Scientist: The target is an HTH cro/C1-type domain-containing protein: MRTNDEIITVIKTTLKEQNMSLSELARRVGMAKSAVSRYLNLTREFPLNRAEDFAKALHISTEYLLGFEENEQEQPEQDTIAAHFDKEDLTDEEKQEVEDFINYLKSKRK

The starting minibinder is: PSVEEEAEEAEKMFDRLPPRVKRVMARNAVYVLKEVFGVSDFELVRLFKKYGWKKAKSLDERAEVFKKVLAELIKLSQ

Co-folded model of the target and the binder:
């Protein structure tokens, strides 16, 4: 898991790689340019509750931004279970095990 | 059944999964837990830190952390 400084480093690196401006990032996350600037300059702590918004704006996974997944670089095209696991080279049996377990967990949700 | 009993059963179900499936669940832990529980990023960071995600260097170790976070979320869900 990343520290605040490490999260900001990922964001800055990603902006550079994508040639995305601070203004464009701010627009995509729905924040004032000055607020985003303060996060990037480390004068205000990064808002972890907005991590998903930043990840989506940067086309990286929330898991990668937060440091849960080292090699995930982009979000899936579709936000479905099947689409999310397509990147894993799973057998048909393994895919069924994933689906069954997730569906089991959802069925126990009250 | 109580939330404690549901959490224990979920852990047993997870333990019976093939090791490769467990590793894939660990690689995609944030997605899975959000898909099932709808928890905030902040809550997930807190729980993964609590159960030692940083110290879990292998996917097998991270699968154990995922399992513990999963059990905790079931207990909290009422």
């Amino acid at each position: 898991m990343r520290t605040n400084d490490e999260i900001i480093t990922v964001i800055k690196t990603t902006l550079k790689e994508q040639n995305m401006s601070l203004s464009e990032l701010a627009r995509r996350v729905g924040m004032a340019k000055s607020a985003v600037s303060r996060y990037l300059n480390l004068t205000r702590e990064f808002p972890l509750n907005r991590a998903e918004d930043f990840a989506k704006a940067l086309h990286i996974s929330t898991e990668y931004l937060l440091g849960f997944e080292e090699n995930e670089q982009e979000q899936p095209e579709q936000d479905t279970i099947a689409a999310h696991f397509d990147k894993e080279d799973l057998t048909d049996e393994e895919k069924q095990e994933v689906e069954d377990f997730i569906n089991y967990l959802k069925s126990k949700r009250k | 059944p109580s939330v404690e009993e549901e959490a224990e059963e979920a852990e047993k179900m997870f333990d019976r999964l093939p090791p490769r499936v467990k590793r894939v669940m660990a690689r995609n832990a944030v997605y899975v837990l959000k898909e099932v529980f709808g928890v905030s990023d902040f809550e997930l960071v807190r729980l993964f830190k609590k159960y030692g995600w940083k110290k879990a260097k292998s996917l097998d170790e991270r699968a154990e952390v995922f399992k513990k976070v999963l059990a905790e979320l079931i207990k909290l869900s009422q």

Colleague: All structures and binding changes here are computed predictions, not measurements.

Scientist: In the binder, Val30 touches target Glu63 and Phe68, Tyr31 meets target Ile81, His84 and Phe85, and Asp41 lies near target Glu52. How should Val30Leu/Tyr31Trp/Asp41Tyr rank against the start?

Colleague: Far above it in predicted binding, so it becomes the reference we build on. Leu30 keeps its partners, Trp31 hydrogen-bonds to target His84, and Tyr41 meets target Glu52, Thr62 and Leu66. More buried surface and less charge repulsion may both help, though no substitution is isolated.

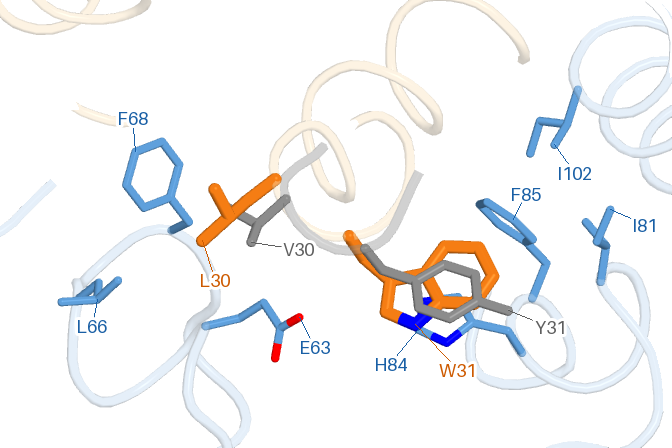
Tyr31Trp and Val30Leu, with old side chains gray, new ones orange, and target residues including Phe68, His84 and Phe85 blue. Each close-up shows one of several predicted models, with close polar atoms joined by dashes; some don't hold up in repeat predictions, and the text doesn't count them.

Scientist: Binder Trp31 bonds to target His84, Phe37 grazes target Arg109, and Trp53 touches target Met1 and Phe68. How would Trp31Tyr/Phe37Leu/Trp53Phe fare?

Colleague: Likely worse than the reference. Tyr31 loses that bond and its contact with target Phe85, while the other two change little. The smaller ring may contribute, but any of the three could be responsible.

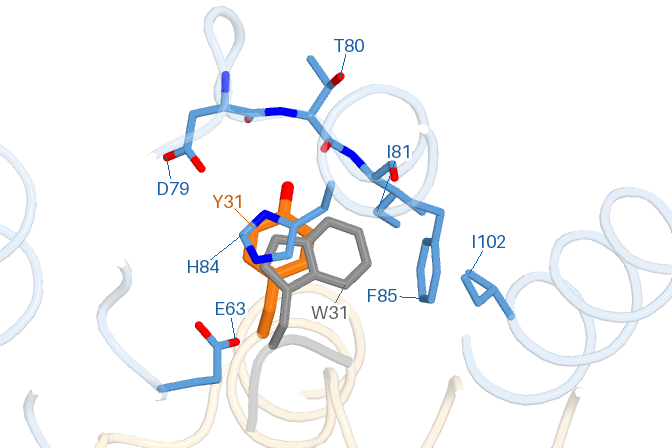
Trp31Tyr beside target Ile81, His84 and Phe85.

Scientist: Binder Leu17 touches target Phe101, Trp53 target Met1 and Phe68, and Leu70 target Phe101 and Leu105. Does Leu17Ile/Trp53Tyr/Leu70Lys hold on differently?

Colleague: Yes, it is predicted to lose hold. All three keep their partners, so the cause is unclear, though lysine's charge may sit poorly among hydrophobic neighbours.

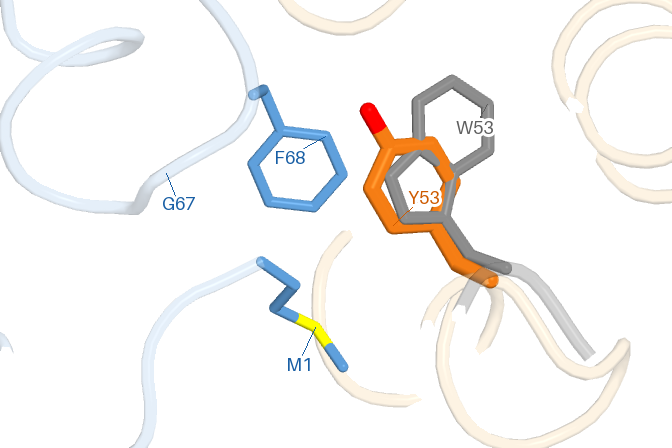
Trp53Tyr beside target Met1 and Phe68.

Scientist: Glu6, in the binder's first helix, just reaches target Lys108. Where does Glu6Asp rank?

Colleague: Level with the reference in the predictions. Binder Asp6 and Glu9 both form salt bridges to Lys108, perhaps too exposed to water to add much.

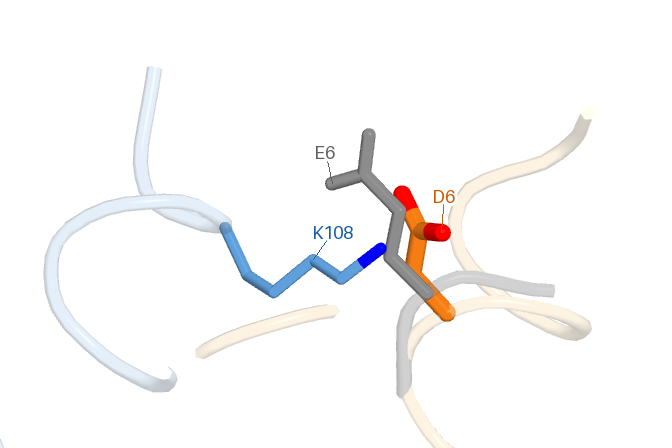
Glu6Asp beside target Lys108.

Scientist: Phe48, in the binder's third helix, rests against target Phe68. How would Phe48Tyr do?

Colleague: Worse than the reference, by prediction. The rings still meet, but binder Asn28 loses its hydrogen bond to target His84. The added hydroxyl may be awkward in a nonpolar contact.

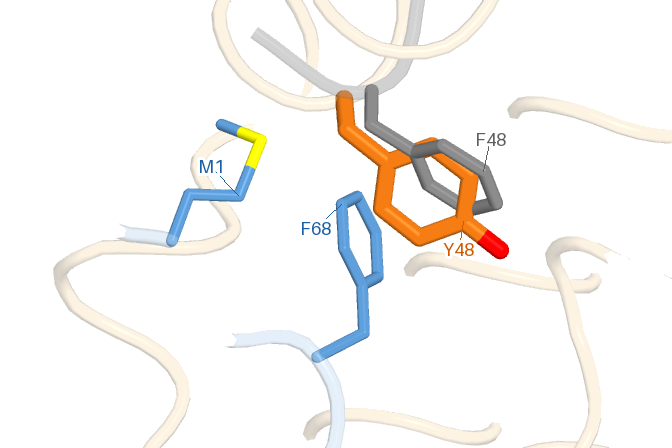
Phe48Tyr beside target Met1 and Phe68.

Scientist: Leu70, in the binder's fourth helix, contacts target Phe101 and Leu105. Does Leu70Val change the hold?

Colleague: Not really; modelled binding is about the same. Valine reaches only Leu105, suggesting this position need not touch Phe101.

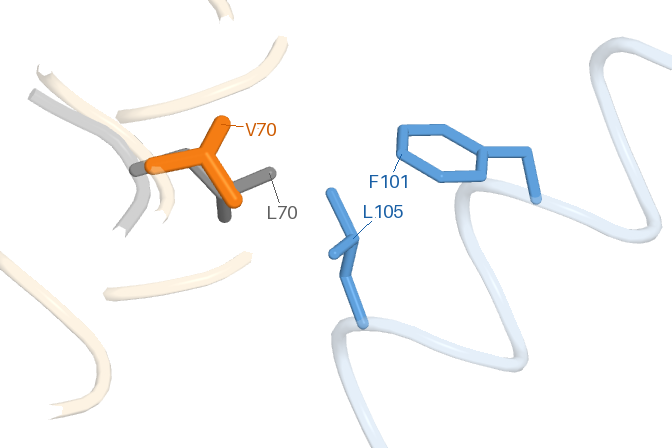
Leu70Val beside target Phe101 and Leu105.

Scientist: How does Trp31Val/Leu70Ala rank? It shortens that same leucine and removes the binder's ring from target Ile81, His84 and Phe85.

Colleague: Below the reference in predicted binding. Val31 loses Phe85 and the His84 hydrogen bond, and Ala70 only brushes target Leu105. Valine may underfill the tryptophan's site, but this variant cannot separate the two effects.

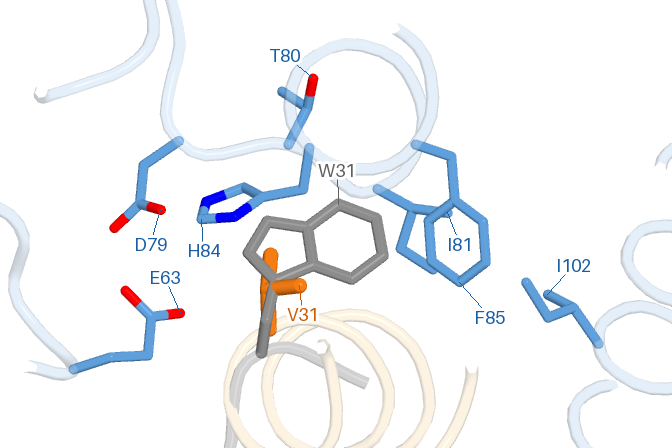
Trp31Val beside target Ile81, His84 and Phe85.

Scientist: Binder Arg20 pairs with target Glu94 and bonds to the backbone of target Asp89; Val45 touches target Leu48 and Phe68. How would Arg20His/Val45Ala fare?

Colleague: Likely worse than the reference. His20 keeps the backbone bond without the salt bridge, and Ala45 touches only target Met1. Lost charge pairing or lost packing could explain it.

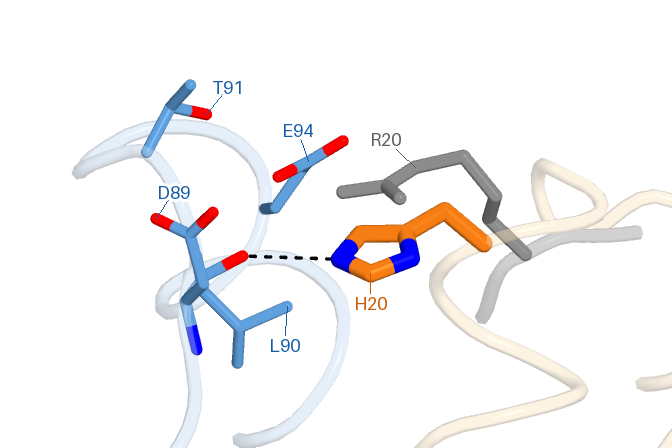
Arg20His beside target Asp89 and Glu94.

Scientist: Binder Asn28 hydrogen-bonds to target His84, Lys87 and Glu88. Val36 meets target Leu105, Lys106 and Arg109, and Val45 target Leu48 and Phe68. Does Asn28Asp/Val36Ile/Val45Thr alter the grip?

Colleague: Yes, the predicted grip is far weaker. Asp28 gains a salt bridge to Lys87 but loses Glu88 and sits near target Glu69. Ile36 loses Arg109, and Thr45 brings a hydroxyl among target Met1, Leu66 and Phe68. Repulsion and poorer packing may combine.

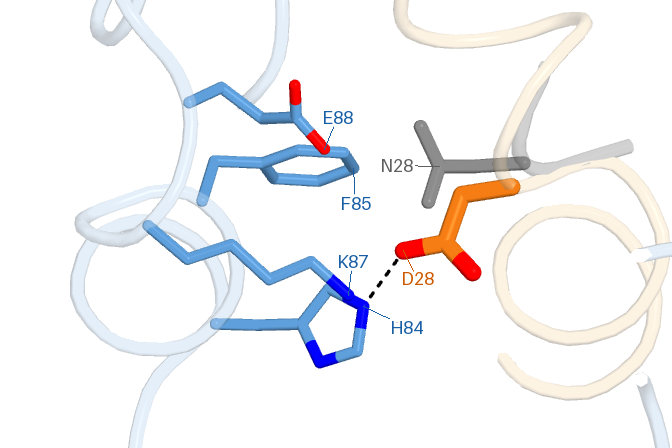
Asn28Asp beside target His84, Lys87 and Glu88.

Scientist: Binder Phe37 only skims target Arg109. Where does Phe37Leu rank alone?

Colleague: Below the reference, as computed. Leu37 grazes target Leu105 and Arg109, while binder Val32 and Val36 lose packing against target Ile102 and Arg109, respectively. The ring may help seat its helix, and its removal could also explain the earlier Trp31Tyr/Phe37Leu/Trp53Phe result.

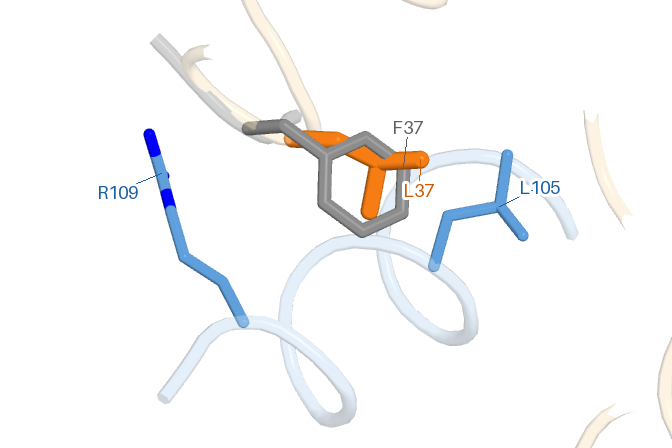
Phe37Leu beside target Leu105 and Arg109.

Scientist: Binder Met13 lies against target Phe101 and Tyr104. How would Met13Ile fare?

Colleague: Likely on par with the reference. Isoleucine touches both rings, so either hydrophobic side chain seems adequate.

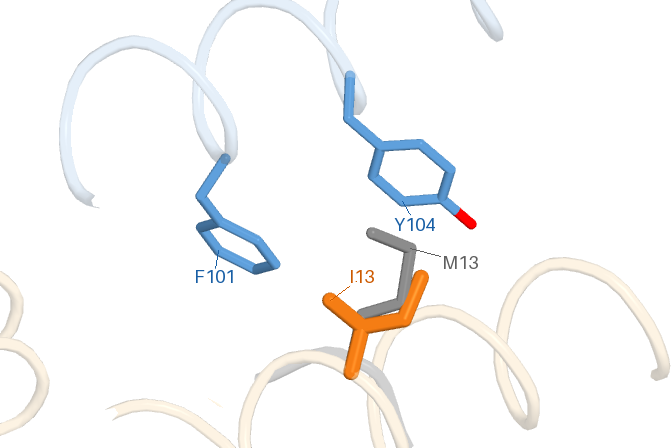
Met13Ile beside target Phe101 and Tyr104.

Scientist: The reference still has Leu70 against target Phe101 and Leu105. Does Leu70Ala alone change the hold?

Colleague: Yes, it is predicted to hold better and becomes the reference. Ala70 hardly reaches Leu105, but binder Ala10, Phe66 and Ile74 gain contacts with target Tyr104, Phe101 and Lys108, respectively. A small residue may let the helices settle closer. This points to Trp31Val as the liability in the earlier pair.

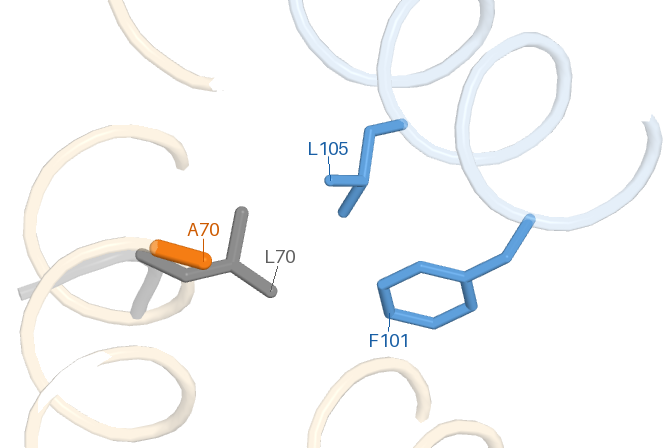
Leu70Ala beside target Phe101 and Leu105.

Scientist: Binder Arg20 engages target Glu94 and the target backbone at Glu88 and Asp89; Ile74 touches target Lys108. How does Arg20Pro/Ile74Lys rank?

Colleague: Below the reference in the predictions. Pro20 loses the salt bridge and backbone bonds, although Lys74 bonds to the target backbone at Tyr104, Leu105 and Ser107. The losses may outweigh the gains, and proline could also disturb the second helix.

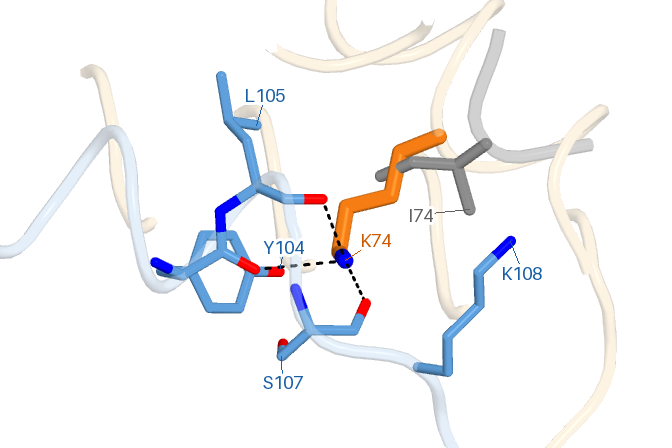
Ile74Lys beside target Tyr104, Leu105, Ser107 and Lys108.

Scientist: Binder Leu30 touches target Glu63 and Phe68, while Trp31 nestles among target Asp79, Thr80, Ile81, His84 and Phe85. How would Leu30Met/Trp31Asp do?

Colleague: Far worse than the reference, by prediction. Met30 keeps its partners, but Asp31 loses the ring's contacts and lies near target Glu63 and Glu69. Lost packing and repulsion between acids are plausible causes.

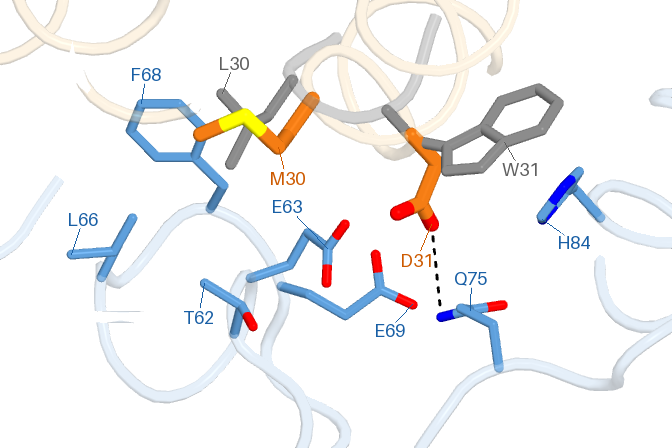
Trp31Asp and Leu30Met beside target Glu63, Phe68 and Glu69.

Scientist: Binder Asn28 bonds to target Lys87 and Glu88, and Val32 touches target Phe85 and Ile102. Does Asn28Phe/Val32Ile hold differently?

Colleague: Yes, it is expected to lose hold. Ile32 keeps its partners, while Phe28 lies against target His84, Phe85 and Glu88 without hydrogen bonds, and binder Trp31 loses Phe85. The new ring may crowd a site better suited to a small amide.

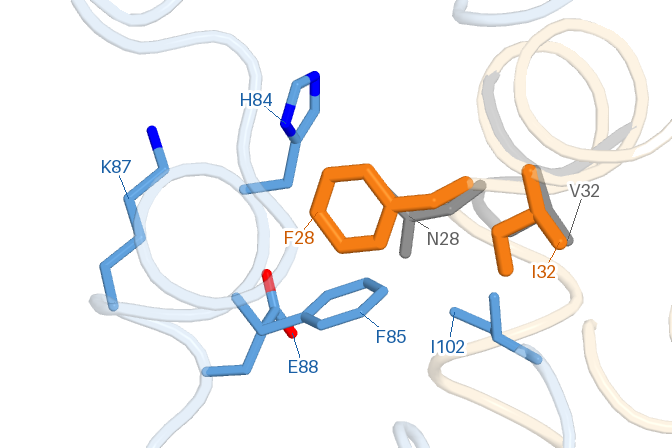
Asn28Phe and Val32Ile beside target His84, Phe85, Glu88 and Ile102.

Scientist: Binder Phe14 touches target Phe101, and Arg20 still engages target Glu88, Asp89 and Glu94. Where does Phe14Leu/Arg20Lys rank?

Colleague: Above the reference in predicted binding, so both substitutions carry forward. Leu14 retains Phe101. Lys20 keeps the Asp89 bond and Glu94 salt bridge, drops Glu88 and adds target Leu90. Keeping the charge while adjusting the fit may help, but neither substitution earns sole credit.

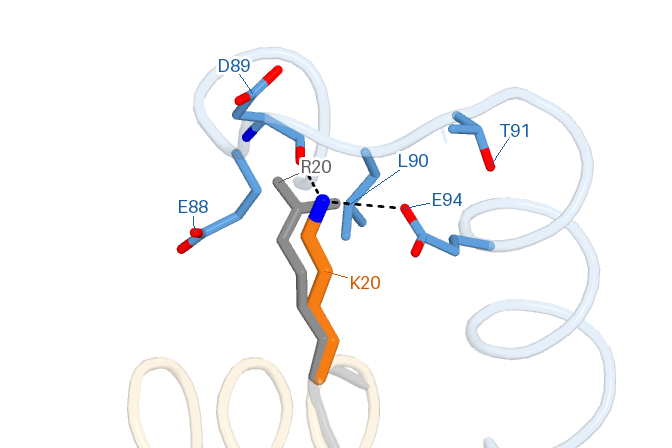
Arg20Lys beside target Asp89, Leu90 and Glu94.

Scientist: Binder Tyr41 covers target Thr62 and Leu66. How would Tyr41Arg fare?

Colleague: Likely far worse than the reference. Arg41 forms salt bridges with target Glu52 and Glu63, but both it and binder Leu30 lose Leu66. Covering that hydrophobic spot seems to matter more than pairing with nearby acids.

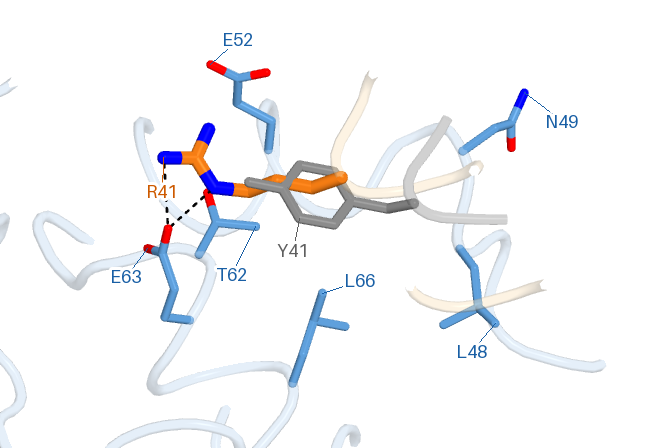
Tyr41Arg beside target Glu52, Thr62, Glu63 and Leu66.

Scientist: Binder Ala10 sits against target Tyr104, and Val45 against target Leu48. Does Ala10Lys/Val45Leu change the grip?

Colleague: Yes, the modelled grip weakens greatly. Lys10 reaches target Tyr104, Leu105 and Lys108 but loses a backbone hydrogen bond to Tyr104. Leu45 trades Leu48 for target Met1, Leu66 and Phe68. The longer side chains may push neighbouring contacts apart.

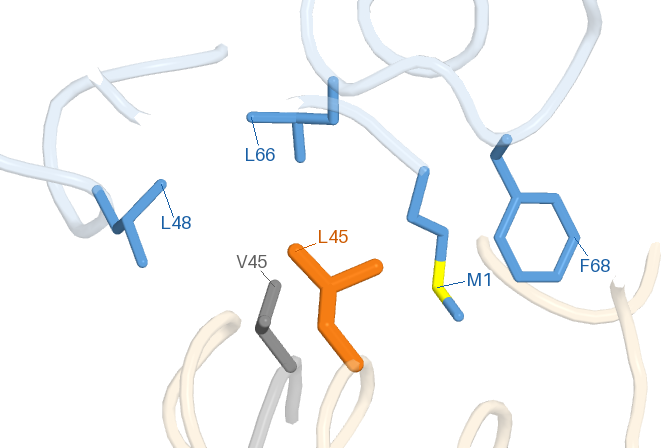
Val45Leu beside target Met1, Leu48, Leu66 and Phe68.

Scientist: Binder Leu30 contacts target Glu63, Leu66 and Phe68. How does Leu30Lys rank?

Colleague: Far below the reference, as computed. Lys30 finds no consistent partner, and binder Tyr41 and Val45 lose target Leu66 and Leu48, respectively. A charge on this hydrophobic patch probably unsettles the surrounding interface.

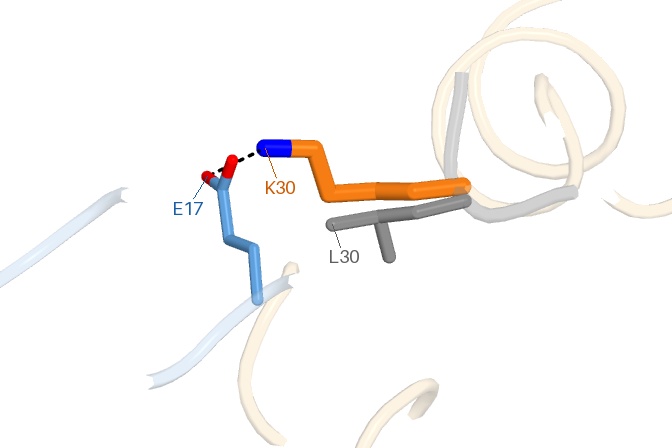
Leu30Lys, with the old binder overlaid on the new pose and target Glu17 shown.

Scientist: Which design is best overall?

Colleague: The one carrying Phe14Leu/Arg20Lys/Val30Leu/Tyr31Trp/Asp41Tyr/Leu70Ala. It has a confidently modelled interface and is predicted to bind far better than the start.

Its sequence is: PSVEEEAEEAEKMLDRLPPKVKRVMARNALWVLKEVFGVSYFELVRLFKKYGWKKAKSLDERAEVFKKVAAELIKLSQ

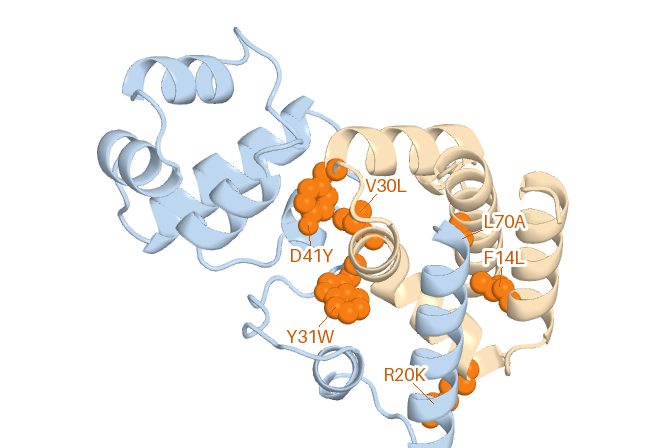
The final complex, with the target pale blue, the binder pale orange, and side chains that differ from the start as orange spheres.

Scientist: What does this target want from a binder?

Colleague: The predictions favor hydrophobic cover for target Leu66 and Phe68, supplied by binder Leu30, Tyr41 and Phe48. They also favor keeping binder Phe37, and a small alanine at 70 near target Leu105. Variants with several substitutions suggest, less firmly, a large aromatic at binder position 31 against target His84 and Phe85, a neutral hydrogen-bonding Asn28, a positive residue at 20 facing target Glu94, and valine at 45.

They disfavor positive charge at binder position 30 or 41 and a hydroxyl at 48. Acids at 28 or 31, and added bulk at 10 and 45 together, also look unfavorable. Above all, they favor preserving hydrophobic packing over trading it for new salt bridges.